Computed Changes to a Minibinder Against an XRE Family Regulator

The target in these notes is an XRE family transcriptional regulator from Bacilli, and the sequence used may be only one domain of it. Proteins of this family typically bind DNA through a helix-turn-helix domain.

Target sequence: MYADKKKIEWLLFDSGKSVRSISIESGVPLTTVSDLANKRSSIDNMRFLNAAKLNKLAEETINTNTSTRE

The binder is a minibinder, a small helical protein of 88 residues.

Starting design: SSSAKASAKQEKKFKKYIEKLSEKQKETLANMAVALDGGMDPSEEELKEAFEDIGIDWEKFVKEFGEENPLEAAKGFLEAVKEVVKNQ

Every structure and every outcome below was computed, and nothing was measured at the bench. Whether any of these designs really binds is unknown.

The starting design laid its second and third helices, and the loop between them, against the target. The centre of the site was the target's Phe48, an exposed aromatic ring. Around it the binder placed Met32, Ala35 and Leu36 from helix 2, Met40 and Pro42 from the loop, and Leu47 and Ala50 from helix 3. The edges were more polar: binder Asn31 lay against target Lys56, and binder Glu49 formed a salt bridge with target Arg47. Binder Asp53 rested on target Leu49. Each step below altered the incumbent, meaning the best design so far, and a change was carried forward only if the new design was predicted to be better.

1. Step one was Ala50Leu. Within the binder, the Ala50Leu change was predicted to decrease its affinity for the target by a large margin, so the starting design remained the incumbent. Ala50 sits on helix 3, where its small side chain touched target Phe48. The model could not place the variant with confidence, so there are no new contacts to compare. Leucine is much larger than alanine, and a likely reason is that this close-packed spot had no room for it.

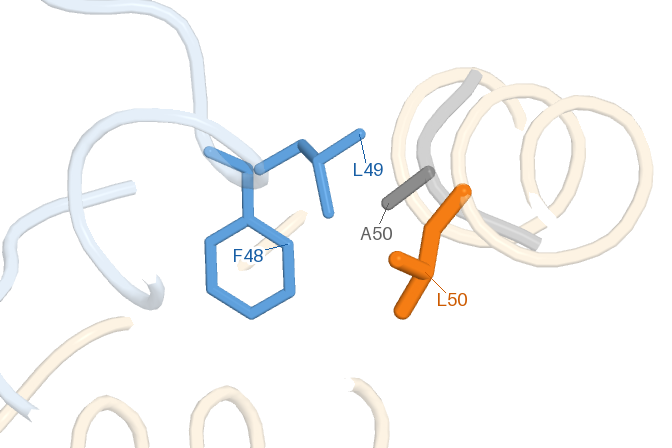
Close-up of binder Ala50Leu near target Phe48 and Leu49, with the old side chain in gray, the new one in orange and the target's residues in blue. Throughout, dashed lines are the polar contacts of just the one model drawn; a bond that most other predictions lack is treated as absent in the text.

2. Step two combined Asn31Gln, Ala35Val, Leu47Phe and Ile56Val. The interaction made by this variant was predicted to gain strength over the incumbent, and all four changes were carried forward. On helix 2, Gln31 kept its contact with target Lys56 and added hydrogen bonds to target Asn55 and Glu59. Val35 reached target Tyr2, Ala51 and Ala52 as well as Phe48, where Ala35 had met Phe48 alone. Phe47, on helix 3, still lay against Phe48, while residue 56 touched nothing steadily before or after. The binder also shifted, and its Asp53 gained a salt bridge with target Lys53. The larger side chains at 31 and 35 probably helped, but the changes were not separated.

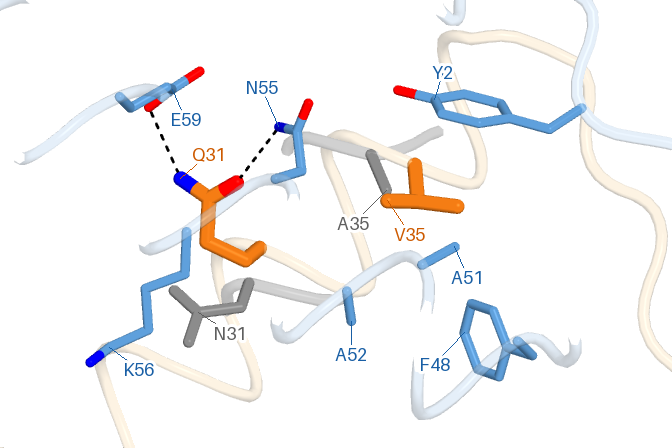
Close-up of binder Ala35Val and Asn31Gln with target Tyr2, Phe48, Ala51, Ala52, Asn55, Lys56 and Glu59.

3. Step three paired Val34Phe with Glu46Asp. Computed scoring of this pair against the target placed it far below the incumbent, which stayed as it was. Val34, on helix 2, had only grazed target Asn55, and Phe34 did little more, grazing Asp4 and Asn55. On helix 3, residue 46 rested on target Phe48 as either acid. Nearby, binder Val35 lost target Tyr2, and the backbone hydrogen bond of binder Gly38 moved from target Asp4 to Tyr2. These modest differences don't explain so large a predicted loss, and neither change can be singled out.

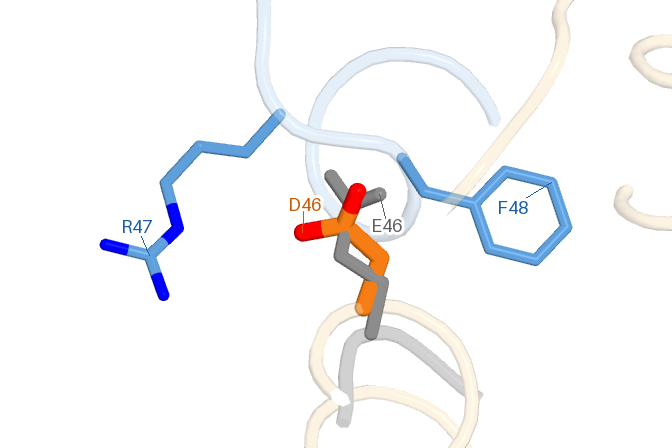
Close-up of binder Glu46Asp with target Arg47 and Phe48.

4. Step four paired Val35Thr with Phe47Leu. With the incumbent as the baseline, the pair was predicted to lower affinity for the target by a large margin, and neither change was kept. Val35 had touched target Tyr2, Phe48, Ala51 and Ala52, but Thr35 kept only Phe48. Leu47, a return to the starting residue, still lay against Phe48. The backbone hydrogen bond from binder Gly38 to target Asp4 also disappeared. Threonine's polar hydroxyl may suit this nonpolar pocket less well than valine does, though the pair leaves each change's share unknown.

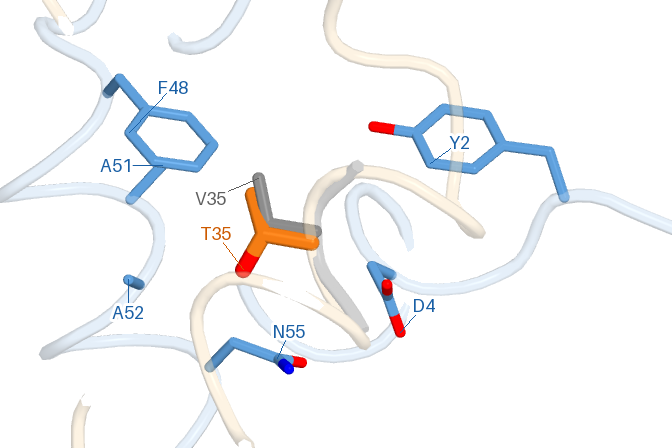
Close-up of binder Val35Thr with target Tyr2, Asp4, Phe48, Ala51, Ala52 and Asn55.

5. Step five combined Gln31Asn, Val35Ser, Gly38Asp and Asp53Gly. Entry note: this variant of the binder was predicted to bind the target much less tightly than the incumbent, which was retained. At stake were the hydrogen bonds of Gln31 to target Asn55 and Glu59, the nonpolar contacts of Val35, the backbone hydrogen bond of Gly38 to target Asp4, and the contact of Asp53 with target Leu49 and its salt bridge with target Lys53. The variant had no reliable modelled position, so their fate can't be read. Swapping valine for small, polar serine may have contributed, but four changes came together.

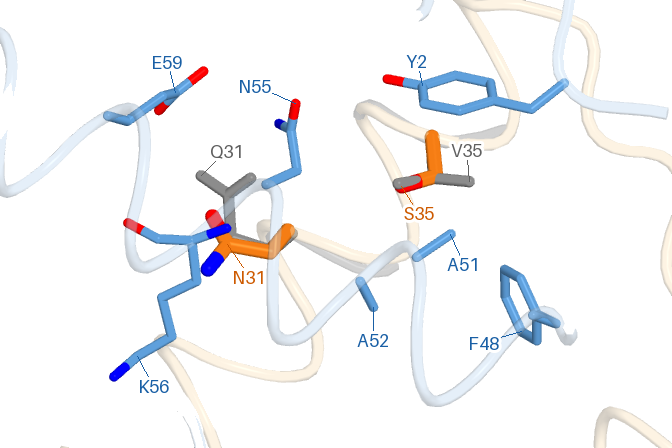
Close-up of binder Val35Ser and Gln31Asn, with the variant laid onto the earlier design's pose, near target Tyr2, Phe48, Ala51, Ala52, Asn55, Lys56 and Glu59.

6. Step six altered the same positions differently: Gln31Asp, Val35Ala, Gly38Gln and Asp53Ala. Within the binder, these changes were predicted to decrease its affinity for the target, and the incumbent stood. Asp31 exchanged the hydrogen bonds to target Asn55 and Glu59 for a salt bridge with target Lys56. Gln38 made hydrogen bonds to those same two residues, but the backbone bond to target Asp4 was gone. Ala35 kept only target Ala52, and Ala53 merely grazed target Leu49. The binder also shifted, bringing its Glu46 against target Met1. The smaller side chain at 35 may have cost nonpolar contact, though the shift and the grouping blur the account.

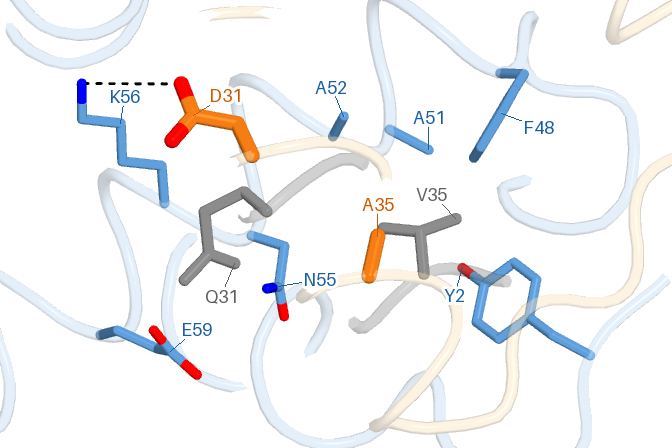
Close-up of binder Val35Ala and Gln31Asp with target Tyr2, Phe48, Ala51, Ala52, Asn55, Lys56 and Glu59.

7. Step seven combined Met32Glu, Leu36Glu, Met40Leu and Asp53Tyr. The interaction made by this variant was predicted to lose a great deal of strength against the incumbent, and nothing was carried forward. Met32 and Leu36, both on helix 2, had lain against target Phe48, and Met40 in the loop had touched target Tyr2, Phe48 and Ala51. No trustworthy arrangement came out of the model for the variant. Two negative charges placed beside an aromatic ring are a plausible cause, but the other changes could have contributed too.

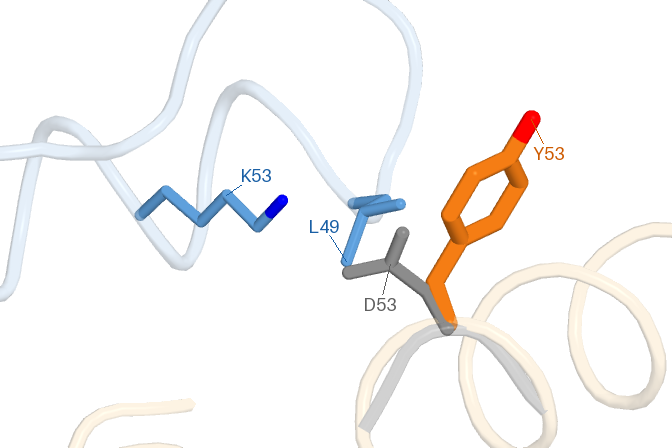
Close-up of binder Asp53Tyr, with the variant laid onto the earlier design's pose, near target Leu49 and Lys53.

8. Step eight was Ala50Lys alone. Computed scoring of Ala50Lys against the target placed it far below the incumbent, so alanine stayed. In the incumbent, Ala50 touched target Leu49 as well as Phe48. The variant again lacked a dependable modelled pose, as with leucine here. Lysine is both long and charged, and either property could be unwelcome at a small, nonpolar contact.

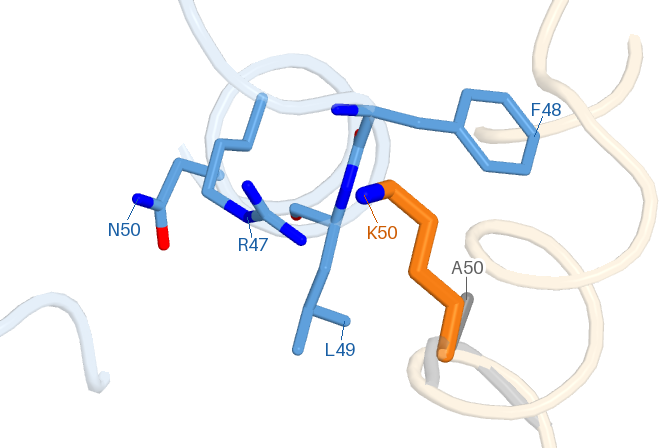
Close-up of binder Ala50Lys, with the variant laid onto the earlier design's pose, near target Arg47, Phe48, Leu49 and Asn50.

9. Step nine was Thr28Ile. With the incumbent as the baseline, Thr28Ile was predicted to raise affinity for the target, and it was carried forward. Thr28, near the start of helix 2, had only brushed target Lys56. Ile28 settled against target Ala52 and Lys53, and neighbouring Gln31 gained a contact with Ala52. Isoleucine is larger and less polar than threonine, so the likely benefit was added nonpolar contact at the edge of the site. Because this change was made alone, the predicted gain belongs to it.

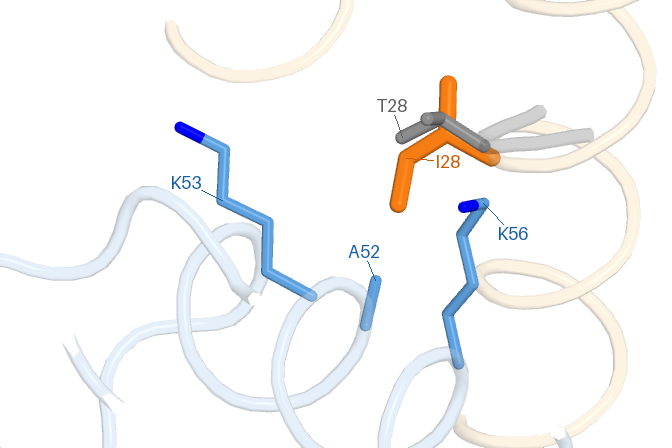
Close-up of binder Thr28Ile with target Ala52, Lys53 and Lys56.

10. Step ten was Gly38Ala. Entry note: the Gly38Ala variant of this binder was predicted to bind the target less tightly than the incumbent, and glycine was kept. Gly38 lies at the end of helix 2, where its backbone made hydrogen bonds with the backbone of target Ala3 and Asp4. Ala38 touched Asp4 but lost those bonds. Glycine has no side chain beyond hydrogen, and even alanine's small methyl group may have hindered the close backbone approach.

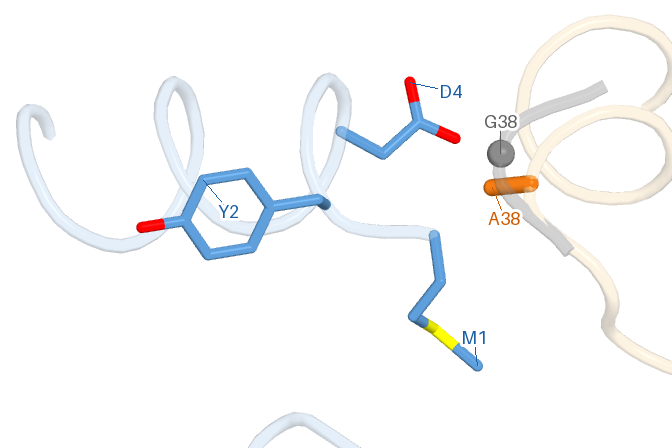
Close-up of binder Gly38Ala with target Met1, Tyr2 and Asp4.

11. Step eleven was Ala50Asp. Within the binder, the Ala50Asp change was predicted to decrease its affinity for the target, and it was not carried forward. Asp50 gained a salt bridge with target Arg47 and a hydrogen bond from its side chain to the backbone of target Leu49, but it gave up Phe48. Binder Glu49 lost its own salt bridge with Arg47, while binder Asp53 formed one with that residue. The new polar contacts perhaps failed to repay the lost nonpolar contact with Phe48.

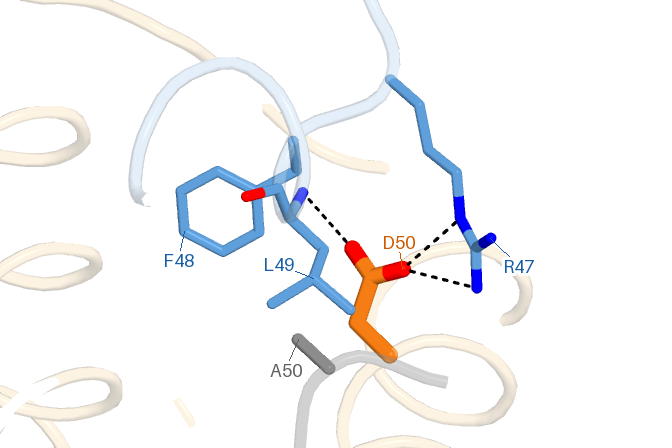
Close-up of binder Ala50Asp with target Arg47, Phe48 and Leu49.

12. Step twelve paired Gln31Met with Asp53Glu. The interaction made by this variant was predicted to lose strength against the incumbent, which was left unchanged. Met31 still touched target Ala52, Asn55, Lys56 and Glu59, but the hydrogen bonds of Gln31 to Asn55 and Glu59 were gone. Glu53 kept its contact with target Leu49 and its salt bridge with Lys53, and added one with Arg47. Methionine's nonpolar side chain can't replace glutamine's hydrogen bonds, which may account for the loss, although the pair was not separated.

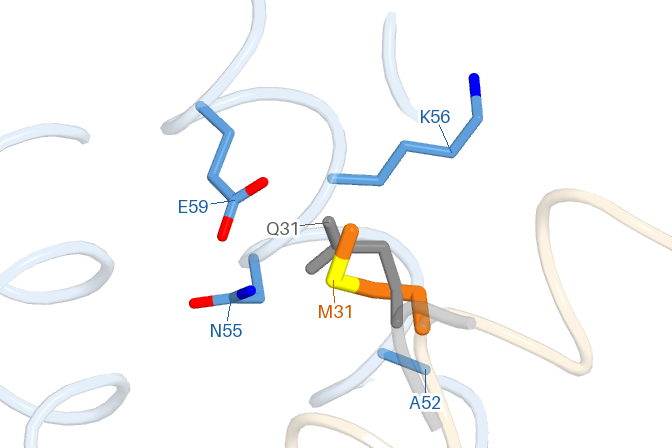
Close-up of binder Gln31Met with target Ala52, Asn55, Lys56 and Glu59.

13. Step thirteen paired Glu46Asp with Ala50Asn. Computed scoring of this pair against the target placed it far below the incumbent, and both changes were dropped. Glu46 had only grazed target Arg47 and Phe48, and the shorter Asp46 had no steady contact. Asn50 kept target Leu49 and gained a side-chain hydrogen bond to its backbone, yet lost Phe48. Binder Leu36 also came away from Phe48, and binder Asp53 lost its salt bridge with target Lys53. Polar asparagine may fit poorly beside the aromatic ring, but the combined result can't be assigned to it alone.

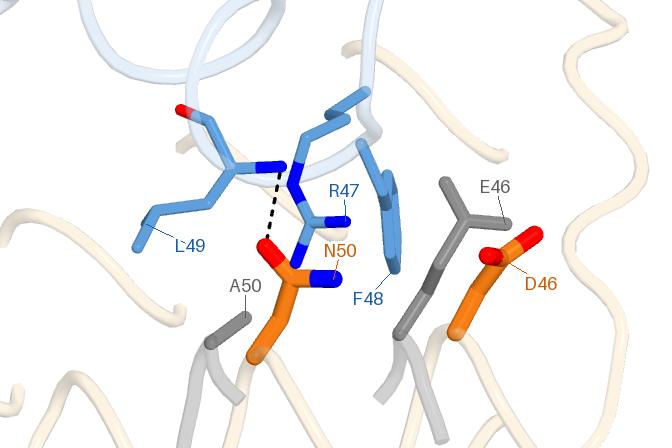
Close-up of binder Ala50Asn and Glu46Asp with target Arg47, Phe48 and Leu49.

14. Step fourteen was Met40Phe. With the incumbent as the baseline, Met40Phe was predicted to lower affinity for the target, and methionine stayed. Met40, in the loop after helix 2, touched target Tyr2, Phe48 and Ala51. Phe40 kept Phe48 and Ala51 but lost Tyr2, and binder Val35 lost Tyr2 as well. Phenylalanine's rigid ring may adapt less easily than methionine's flexible chain to this group of residues.

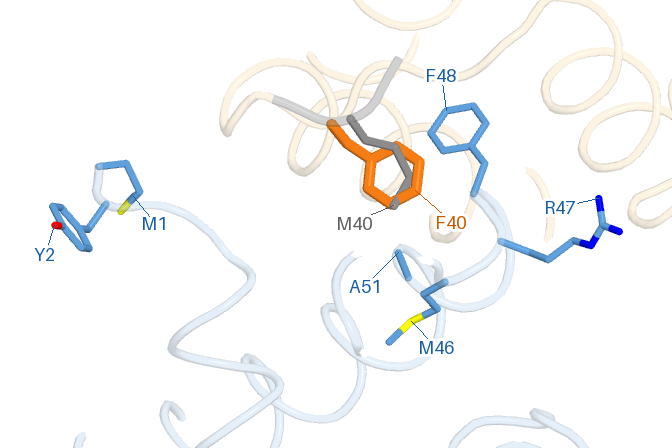
Close-up of binder Met40Phe with target Met1, Tyr2, Met46, Arg47, Phe48 and Ala51.

15. Step fifteen was Met40Leu. Entry note: the Met40Leu variant of this binder was predicted to bind the target less tightly than the incumbent, so Met40 was retained. Leu40 kept target Phe48 but lost Tyr2 and Ala51. Binder Val35 again lost Tyr2, and binder Gly38 lost its backbone hydrogen bond with target Ala3. Leucine's side chain is shorter than methionine's, which probably reduced its reach.

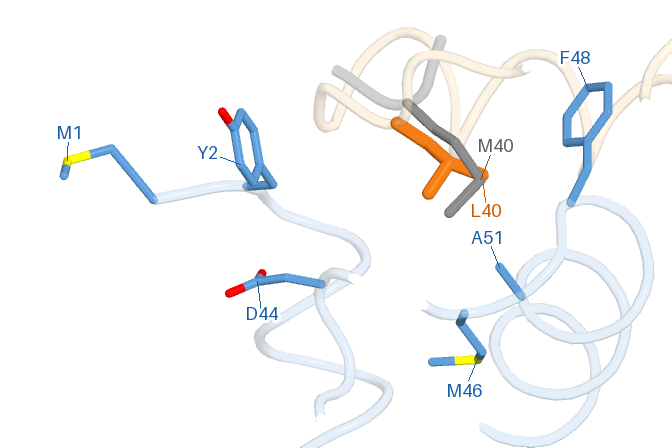
Close-up of binder Met40Leu with target Met1, Tyr2, Asp44, Met46, Phe48 and Ala51.

16. Step sixteen paired Phe47Ile with Ala50Tyr. Within the binder, these changes were predicted to decrease its affinity for the target by a large margin, and the incumbent was kept. Phe47 had lain against target Phe48, and Ala50 against Phe48 and Leu49. The variant's placement was too uncertain to show what replaced them. Tyrosine is far bulkier than alanine, so crowding at 50 is a reasonable suspicion, but the loss of the aromatic ring at 47 came with it.

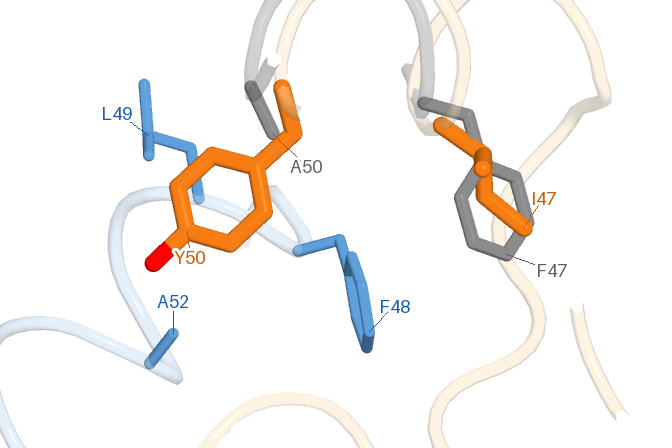
Close-up of binder Ala50Tyr and Phe47Ile with target Phe48, Leu49 and Ala52.

17. Step seventeen paired Asp53Gly with Glu59Lys. The interaction made by this variant was predicted to gain strength over the incumbent, and both changes were carried forward. Asp53, on helix 3, had touched target Leu49 and formed a salt bridge with target Lys53; Gly53 barely met Leu49. Residue 59, on helix 4, had no steady target contact as glutamate or as lysine. Binder Ile54 did gain a contact with Leu49, but the contacts as a whole do not explain the improvement, nor which change mattered.

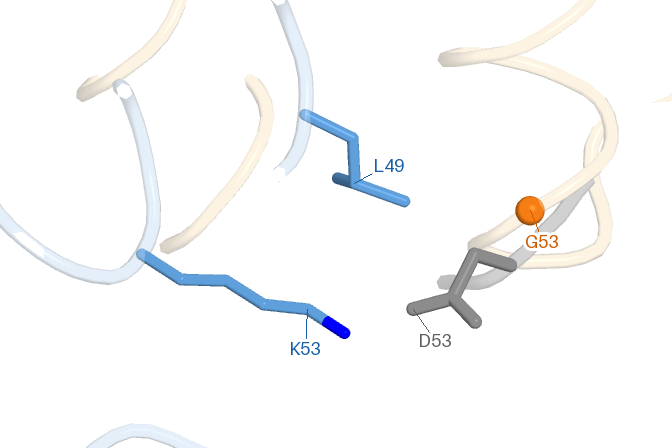
Close-up of binder Asp53Gly with target Leu49 and Lys53.

18. Step eighteen paired Glu27Asp with Leu36Asp. Computed scoring of this pair against the target placed it far below the incumbent, which was kept. Glu27, on helix 2, touched target Lys56 and formed a salt bridge with it, while Leu36 lay against target Phe48. The model offered no position firm enough to interpret. A charged aspartate in place of nonpolar Leu36 would be expected to suit Phe48 poorly, but the effect of shortening Glu27 was not isolated.

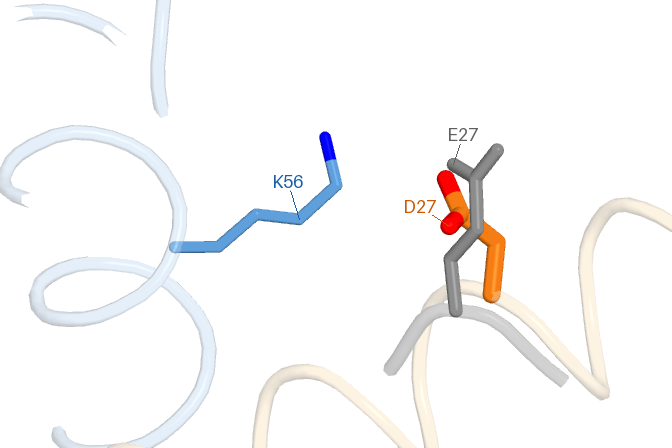
Close-up of binder Glu27Asp, with the variant laid onto the earlier design's pose, near target Lys56.

19. Step nineteen paired Gln31Tyr with Leu36Phe. With the incumbent as the baseline, the pair was predicted to lower affinity for the target by a large margin, and neither change was kept. Tyr31 touched target Ala52, Asn55, Lys56 and Glu59 but lost the hydrogen bonds of Gln31 to Asn55 and Glu59. Phe36 still met target Phe48, and binder Met32 gained Ala52. The lost hydrogen bonds may have mattered, though the remaining contacts do not account for so large a drop.

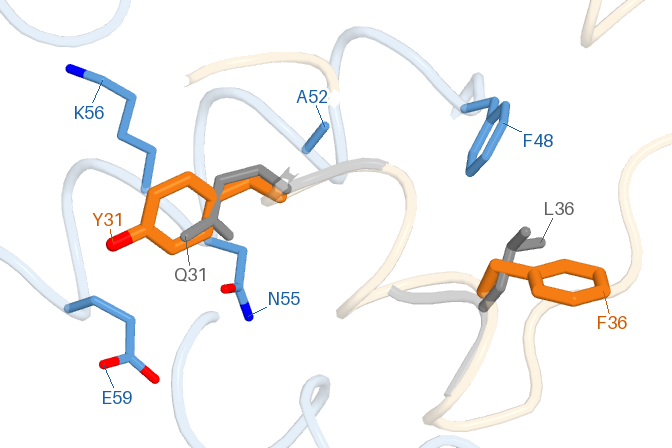
Close-up of binder Gln31Tyr and Leu36Phe with target Phe48, Ala52, Asn55, Lys56 and Glu59.

The overall best was therefore the design from step seventeen. It differs from the start by Thr28Ile, Asn31Gln, Ala35Val, Leu47Phe, Asp53Gly, Ile56Val and Glu59Lys. It was predicted to bind far better than the starting design, and its modelled interface was confident.

Final design: SSSAKASAKQEKKFKKYIEKLSEKQKEILAQMAVVLDGGMDPSEEEFKEAFEGIGVDWKKFVKEFGEENPLEAAKGFLEAVKEVVKNQ

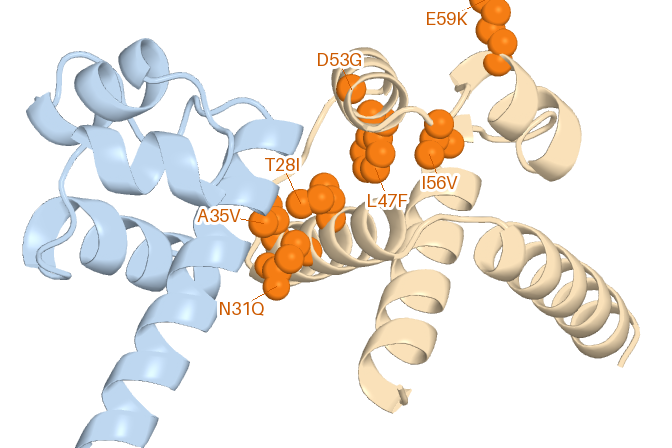
The whole final complex, with the target in pale blue, the binder in pale orange and the side chains that differ from the start as orange spheres.

What does this target want from a binder? The predictions favor a nonpolar surface around target Phe48, built from binder Met32, Val35, Leu36, Met40, Pro42, Phe47 and Ala50. Position 50 should stay small and nonpolar: leucine, lysine and aspartate each lowered predicted affinity on their own, and asparagine and tyrosine did so in pairs. Position 40 favors methionine over phenylalanine or leucine, both tested alone. Valine at 35 and phenylalanine at 47 look favorable, but they were always changed in company. Acids at 32 and 36 appeared only in losing combinations, and are best avoided near Phe48.

At the edge of the site, the predictions favor isoleucine at 28, the one gain traced to a single change. They also favor glutamine at 31, whose side chain can hydrogen-bond to target Asn55 and Glu59; its replacements all lost, though always alongside other changes. Glu27 and Glu49 offer negative charge to target Lys56 and Arg47, a sensible match that was not tested in isolation. Glycine at 38 is worth keeping for its backbone bonds, since alanine alone lowered predicted affinity.

Position 53 calls for caution. Glycine was part of one gain and one large loss, in different company, so its own effect remains open. The broader lesson is that a new salt bridge or hydrogen bond did not reliably bring a predicted gain, least of all when it cost contact with Phe48.